User: A helix-borne phenylalanine stands out at this site on an Acinetobacter DUF4325 domain-containing protein. What does a nanobody need to fit around it?

Target: MSKTVMKINVARDFSKNPSGRYIKDGKTSGEVFLKNVLLPAVNTHDLVEIDFDGVRGYGSSFLEEAFGGFIRETKMTLVEFFKKVIIITKDPLLEQEIQGYLVDEVNRLKNP

Starting nanobody: DVQLVESGGGLVQPGGSLRLSCVASGFGIMLQLLGWVRQAPGKGLEWVSDIFPFDITEYADSVKGRFAISRDNAKNTLYLQMNRLKPEDTAVYYCARHSGLDGLGSLGGILIAGQGTQVTVSS

The two are predicted to dock like this:
Amino acid sequence: MSKTVMKINVARDFSKNPSGRYIKDGKTSGEVFLKNVLLPAVNTHDLVEIDFDGVRGYGSSFLEEAFGGFIRETKMTLVEFFKKVIIITKDPLLEQEIQGYLVDEVNRLKNP
Amino acid sequence: DVQLVESGGGLVQPGGSLRLSCVASGFGIMLQLLGWVRQAPGKGLEWVSDIFPFDITEYADSVKGRFAISRDNAKNTLYLQMNRLKPEDTAVYYCARHSGLDGLGSLGGILIAGQGTQVTVSS
Repeated sequence: MSKTVMKINVARDFSKNPSGRYIKDGKTSGEVFLKNVLLPAVNTHDLVEIDFDGVRGYGSSFLEEAFGGFIRETKMTLVEFFKKVIIITKDPLLEQEIQGYLVDEVNRLKNP
Repeated sequence: DVQLVESGGGLVQPGGSLRLSCVASGFGIMLQLLGWVRQAPGKGLEWVSDIFPFDITEYADSVKGRFAISRDNAKNTLYLQMNRLKPEDTAVYYCARHSGLDGLGSLGGILIAGQGTQVTVSS
């Protein structure tokens, strides 16, 4: 059986400038991305690719809620996450931020 | 525009060492599942090694203890250090970006691979 893949380009499919944390902060916030884009994709596909090419700017609160929030919601380990979600970017600072939010939340869940 | 390019192959005597390099372009490797596969003459692909984010590594039994996978995120480069090489290690070696859907140590889920670099172990 073929694996199903959802490919998401953040700039094209969501926002070139995602920012804000919660739904009340606006339609391009991290909670909107998590609940309306990322969680549905993960729940309906074997693999989710998130491509940040074309994003012109992003808020740290957006990234933390999207990715830290994902861990809070799913309780995944880092291994489980990276088996399910592929993050594509040329920006090493973005990679470092996402990595940090994922690690911080997984560790917080282990050491409540 | 995404690309993987292997290098470092060559001719070496049994017991020798080689270090393969794989430079990625078009994407950063920090958050990627990367690995090495090889193809011996007249044979199918064989999984060699994988590396996950945070440098979690896995090896095929046939190379465990002799090969070491690593990466340098600042150089966007994946490595395979091959020690105590044997004639049966002779193959074209490919680096690959792949999904973990079929589990660690599987050939399934290769998303992209490079052109390969030839390793020949012969006396």

Advisor: Every structure and binding effect described here is predicted by computation, not measured. Numbering runs sequentially along each chain, without an antibody scheme.

User: The binder's Phe54 touches target Leu78, Gln99 and Val103, and its Ser99 touches target Leu47. What does F54L+S99E do?

Advisor: Predicted affinity is higher, making this variant the current lead. Leu54 keeps target Gln99 and Val103, while Glu99 takes over a salt bridge to target Lys3 from binder Asp102. Binder Arg97 also gains target Ile86. Leucine may fit the helix more easily, though neither edit is isolated.

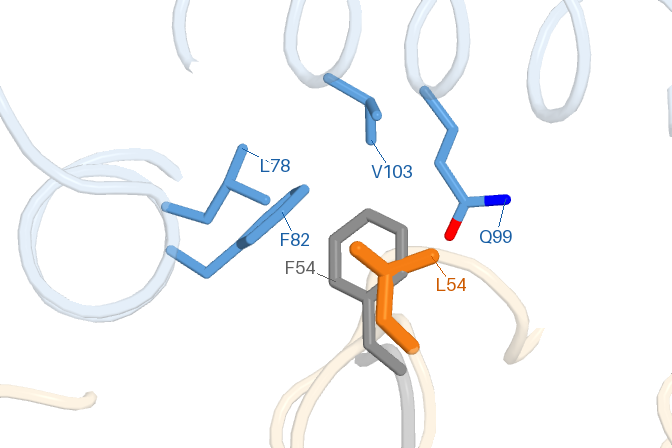
F54L beside target Leu78, Phe82, Gln99 and Val103, with the old side chain gray, the new orange and the target blue. The close-ups each come from a single predicted structure, whose polar contacts are dashed; a bond that most other predictions lack is treated as absent in the text.

User: And L33I+F52W? Leu33 grazes target Lys83, while Phe52 rests on Val79 and Lys83.

Advisor: Both edits carry forward, with higher predicted affinity. Trp52 keeps those contacts and adds target Phe82, which Ile33 only brushes, while binder Arg97 leaves target Ile86. The broader ring plausibly covers more of this hydrophobic patch.

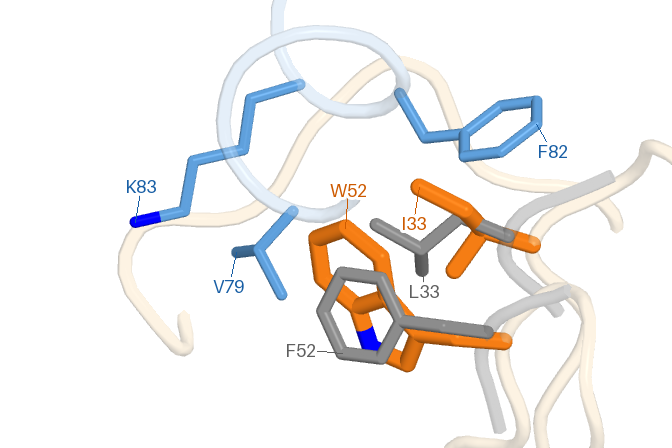
L33I+F52W with target Val79, Phe82 and Lys83.

User: Binder Gly26 scarcely reaches target Lys90, and binder Pro53 lies against target Phe82. What about G26H+P53M?

Advisor: Predicted affinity is far lower, and no reliable pose emerges. Replacing compact, rigid proline might unsettle its loop, but the histidine could also contribute.

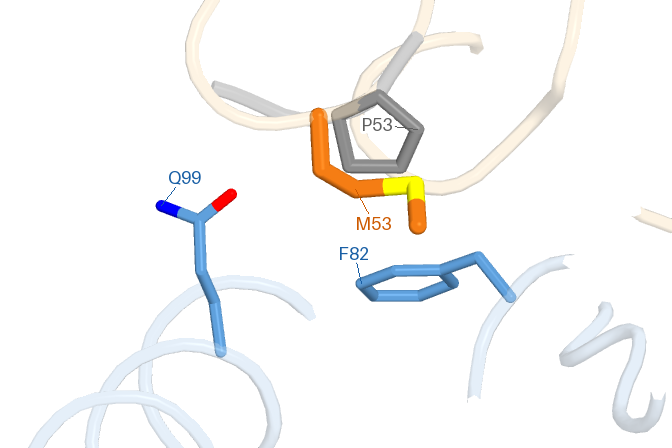
P53M overlaid on the earlier pose, near target Phe82 and Gln99.

User: G26I+G28A also changes Gly28, whose backbone hydrogen-bonds to that of target Thr89. How does it fare?

Advisor: It has much lower predicted affinity and no trustworthy placement. Glycine allows backbone angles that other residues resist, so losing both may strain this loop.

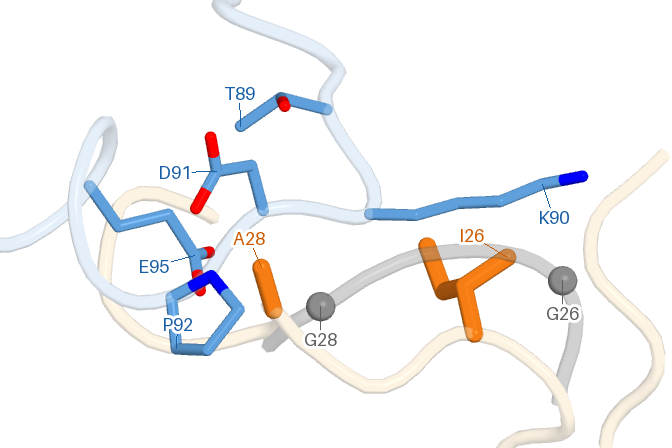
G26I+G28A on the earlier pose, beside target Thr89, Lys90 and Glu95.

User: What about G26S+G28V, at those same glycines by target Lys90 and Thr89?

Advisor: Again predicted affinity is far lower, with the pose uncertain. Even with a small residue at 26 the pair fares poorly, which casts suspicion on position 28.

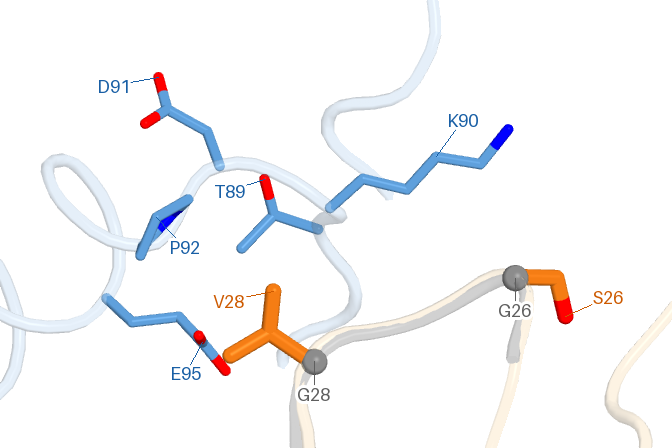
G26S+G28V on the earlier pose, near target Thr89, Lys90 and Pro92.

User: Binder Leu54 contacts target Gln99 and Val103. What happens with L54F alone?

Advisor: Predicted affinity drops sharply, so leucine stays. The ring trades those partners for target Leu78 and Phe82. With binder Trp52 now also on Phe82, a second aromatic may crowd the patch.

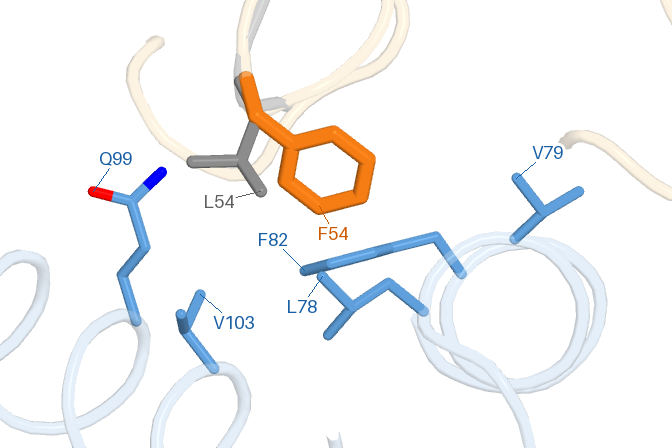
L54F among target Leu78, Phe82, Gln99 and Val103.

User: In the current lead, Gly26 skims target Lys90, and Glu99 now touches only target Leu47. What does G26E+E99S give?

Advisor: Higher predicted affinity, and it becomes the current lead. Glu26 forms a salt bridge with Lys90, while Ser99 keeps the Leu47 contact. The new charge pair is a likely reason, although the edits come together.

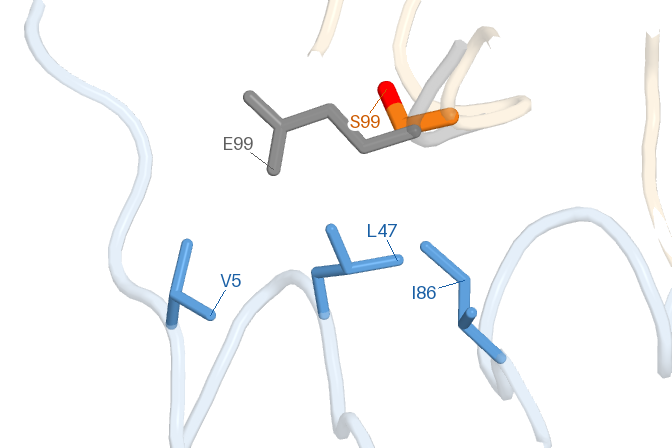
E99S with target Val5, Leu47 and Ile86.

User: Consider G28R+W52Y. Gly28 bonds to target Thr89, and Trp52 covers target Val79, Phe82 and Lys83.

Advisor: This variant's predicted affinity is far lower. Arg28 gains a salt bridge to target Glu95, but the Thr89 bond disappears, as does binder Met30's backbone bond to Glu95. Tyr52 also loses Phe82. The added charge pair apparently cannot repay those losses.

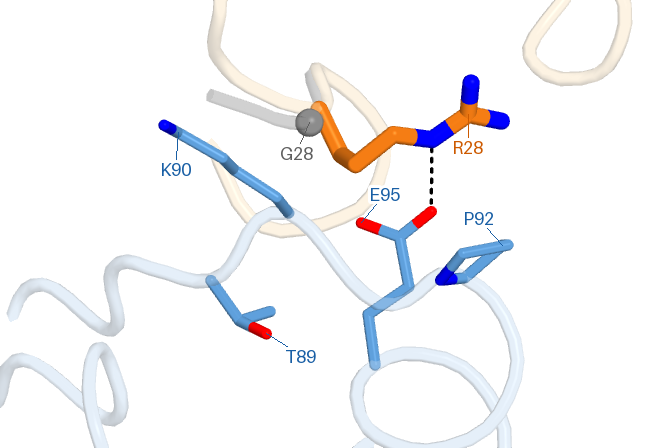
G28R with target Thr89, Lys90, Pro92 and Glu95.

User: And G100T+D102Y? Gly100 lightly touches target Lys83, and Asp102 again has a salt bridge to target Lys3.

Advisor: Predicted affinity is about the same, so the current lead stands. Thr100 leans on Lys83, and Tyr102 lies along Lys3. Added packing may offset the lost salt bridge.

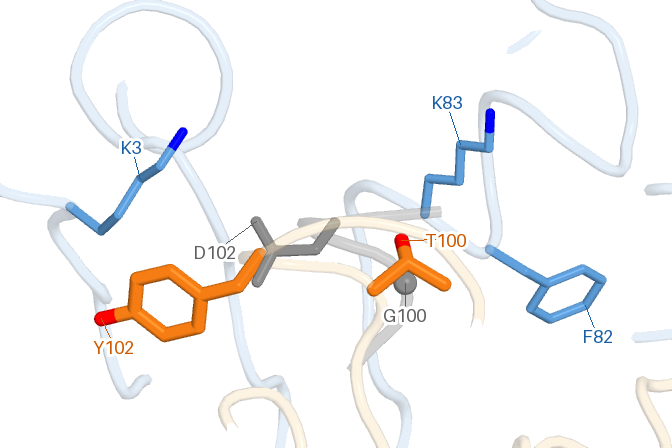
G100T+D102Y with target Lys3, Phe82 and Lys83.

User: Binder Met30 bonds to target Glu95 and packs against Glu95, Gln96 and Gln99, while binder Pro53 meets target Phe82. What about M30T+P53W?

Advisor: Predicted affinity is much lower, with no dependable pose to interpret. Threonine may be too short to span the helix, or tryptophan too bulky for proline's place.

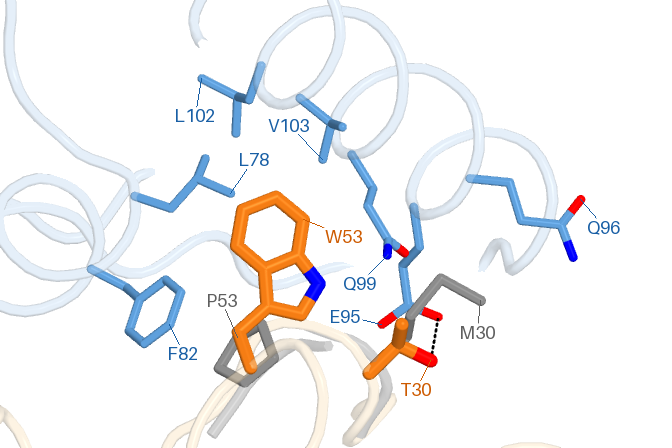
M30T+P53W on the earlier pose, with target Phe82, Glu95, Gln96 and Gln99.

User: How does G28K+L54Q compare, given Gly28's bond to target Thr89 and Leu54's contacts with target Gln99 and Val103?

Advisor: It comes out lower in predicted affinity. Lys28 keeps the backbone bond and touches target Lys90, Pro92 and Glu95, so that bond does not strictly require glycine. Gln54 hydrogen-bonds to Gln99 but loses Val103. Lost hydrophobic contact or loop strain could be responsible.

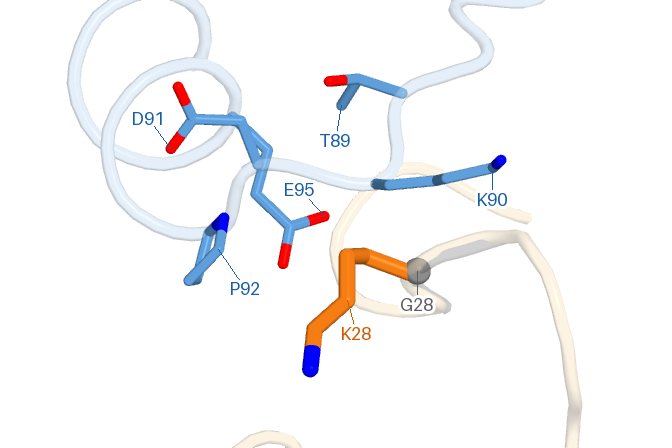
G28K beside target Thr89, Lys90, Pro92 and Glu95.

User: What about W52F+L101Y? Trp52 spans target Val79, Phe82 and Lys83, and Leu101 sits against target Lys3, Asp46 and Leu47.

Advisor: Predicted affinity falls. Phe52 no longer reaches Phe82, and Tyr101 hydrogen-bonds to Asp46 but leaves Leu47. Binder Ile33 picks up Lys83, yet the lost hydrophobic contacts probably matter more.

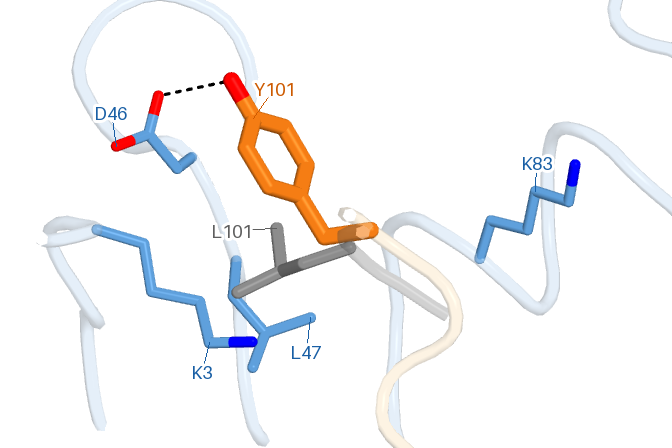
L101Y with target Lys3, Asp46, Leu47 and Lys83.

User: Binder Phe27 makes only glancing contact with target Ile88, Thr89 and Lys90. What does F27L do?

Advisor: It raises predicted affinity and joins the current lead. Leu27 settles against Ile88, suggesting that a smaller, branched side chain fits this aliphatic spot better than a flat ring.

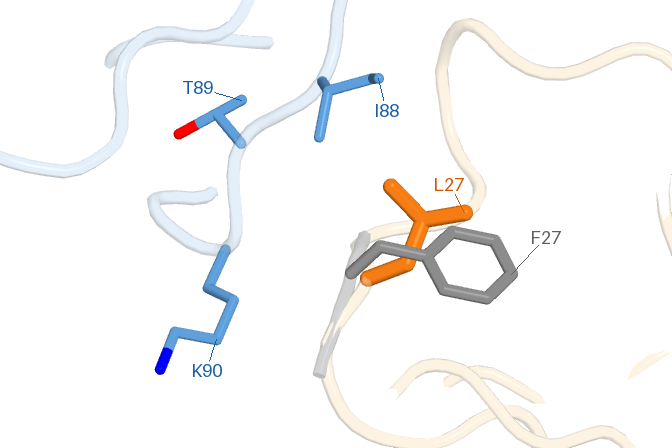
F27L with target Ile88, Thr89 and Lys90.

User: And L31G+L101F? Leu31 nestles among target Phe82, Ile87, Glu95, Ile98 and Gln99, while Leu101 meets target Lys3, Asp46 and Leu47.

Advisor: Predicted affinity is far lower, and the binder cannot be placed with confidence. Glycine would leave a largely hydrophobic pocket empty, the likeliest explanation, though this pair cannot establish it.

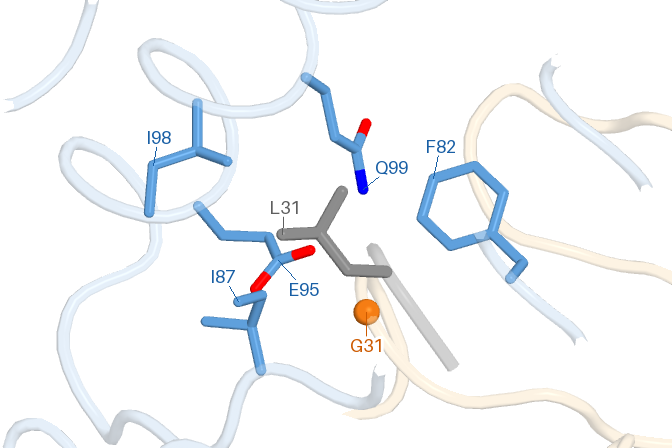
L31G on the earlier pose, among target Phe82, Ile87, Glu95, Ile98 and Gln99.

User: G28A+P53Q changes the glycine bonded to target Thr89 and the proline on target Phe82. What follows?

Advisor: A large drop in predicted affinity, without a reliable pose. Both original residues have unusual backbone preferences, so either replacement could distort a contact loop.

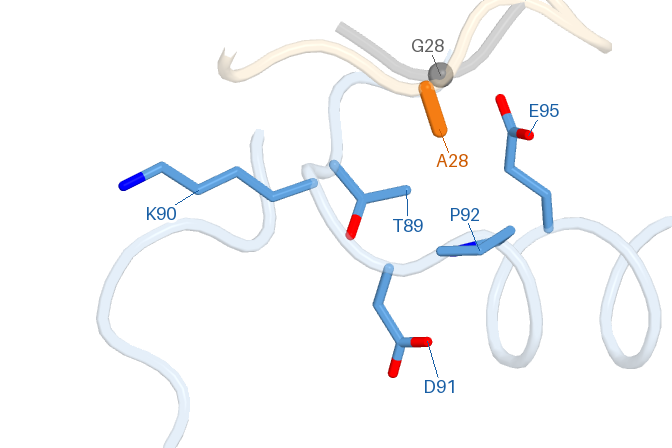
G28A on the earlier pose, near target Thr89, Lys90 and Glu95.

User: What about L54N+L101F? Leu54 touches target Gln99 and Val103, and Leu101 target Lys3, Asp46 and Leu47.

Advisor: Predicted affinity is essentially unchanged, and neither edit is kept. Asn54 touches target Leu78 and Val103, with a backbone hydrogen bond to Gln99. Phe101 retains leucine's partners and adds a backbone bond to target Lys83, while binder Ile56 gains target Val79. These extra contacts do not explain the flat result. Still, Phe101 seems tolerated, which points to L31G in the earlier pair.

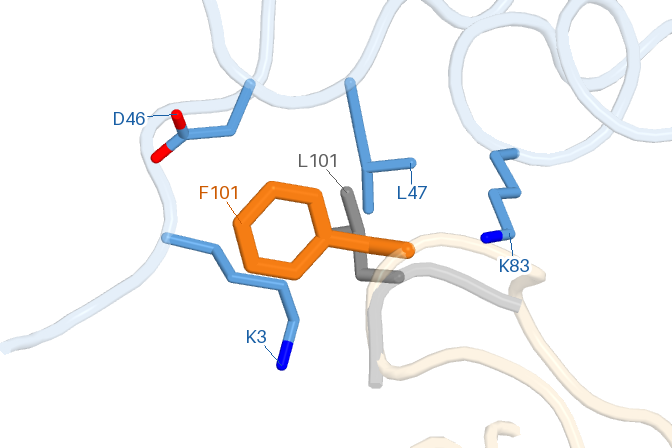
L101F with target Lys3, Asp46, Leu47 and Lys83.

User: Which design is best overall?

Advisor: The current lead, carrying G26E+F27L+L33I+F52W+F54L, has far higher predicted affinity than the start and a confidently modelled interface.

Its sequence: DVQLVESGGGLVQPGGSLRLSCVASELGIMLQILGWVRQAPGKGLEWVSDIWPLDITEYADSVKGRFAISRDNAKNTLYLQMNRLKPEDTAVYYCARHSGLDGLGSLGGILIAGQGTQVTVSS

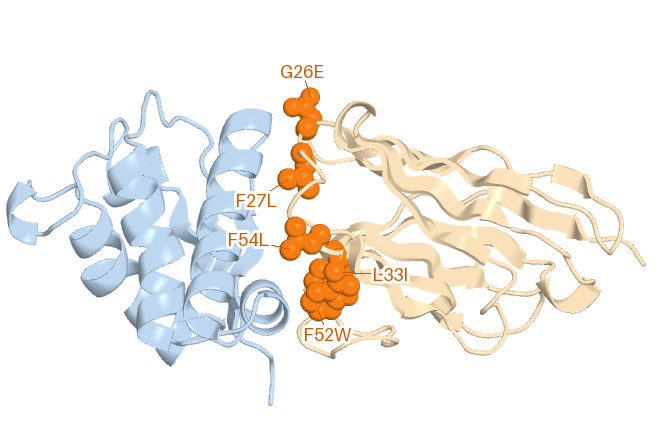
The final complex, with the target pale blue, the binder pale orange and side chains that differ from the start as orange spheres.

User: What does this target want from a binder?

Advisor: The predictions favor well-fitted hydrophobic cover around target Phe82, with binder Leu31 in the pocket, broad Trp52 alongside and compact Pro53 against the ring. Nearby, binder Met30 and Leu54 lie along the target helix running through Glu95 and Val103.

Along the target's strand and adjoining loop, the favored design hydrogen-bonds binder Gln32 and Gly28 to the backbone of Ile87 and Thr89. It also sets aliphatic Leu27 on target Ile88 and acidic Glu26 opposite target Lys90. Binder positions 100 to 102 look more tolerant, with leucine or phenylalanine at 101 keeping target Leu47 covered.

The predictions disfavor phenylalanine at 27, and at 54 beside Trp52. Variants that shrink Trp52 or replace Gly28, Met30, Leu31 or Pro53 all have lower predicted affinity, so those binder residues are best kept, although that evidence comes from paired edits.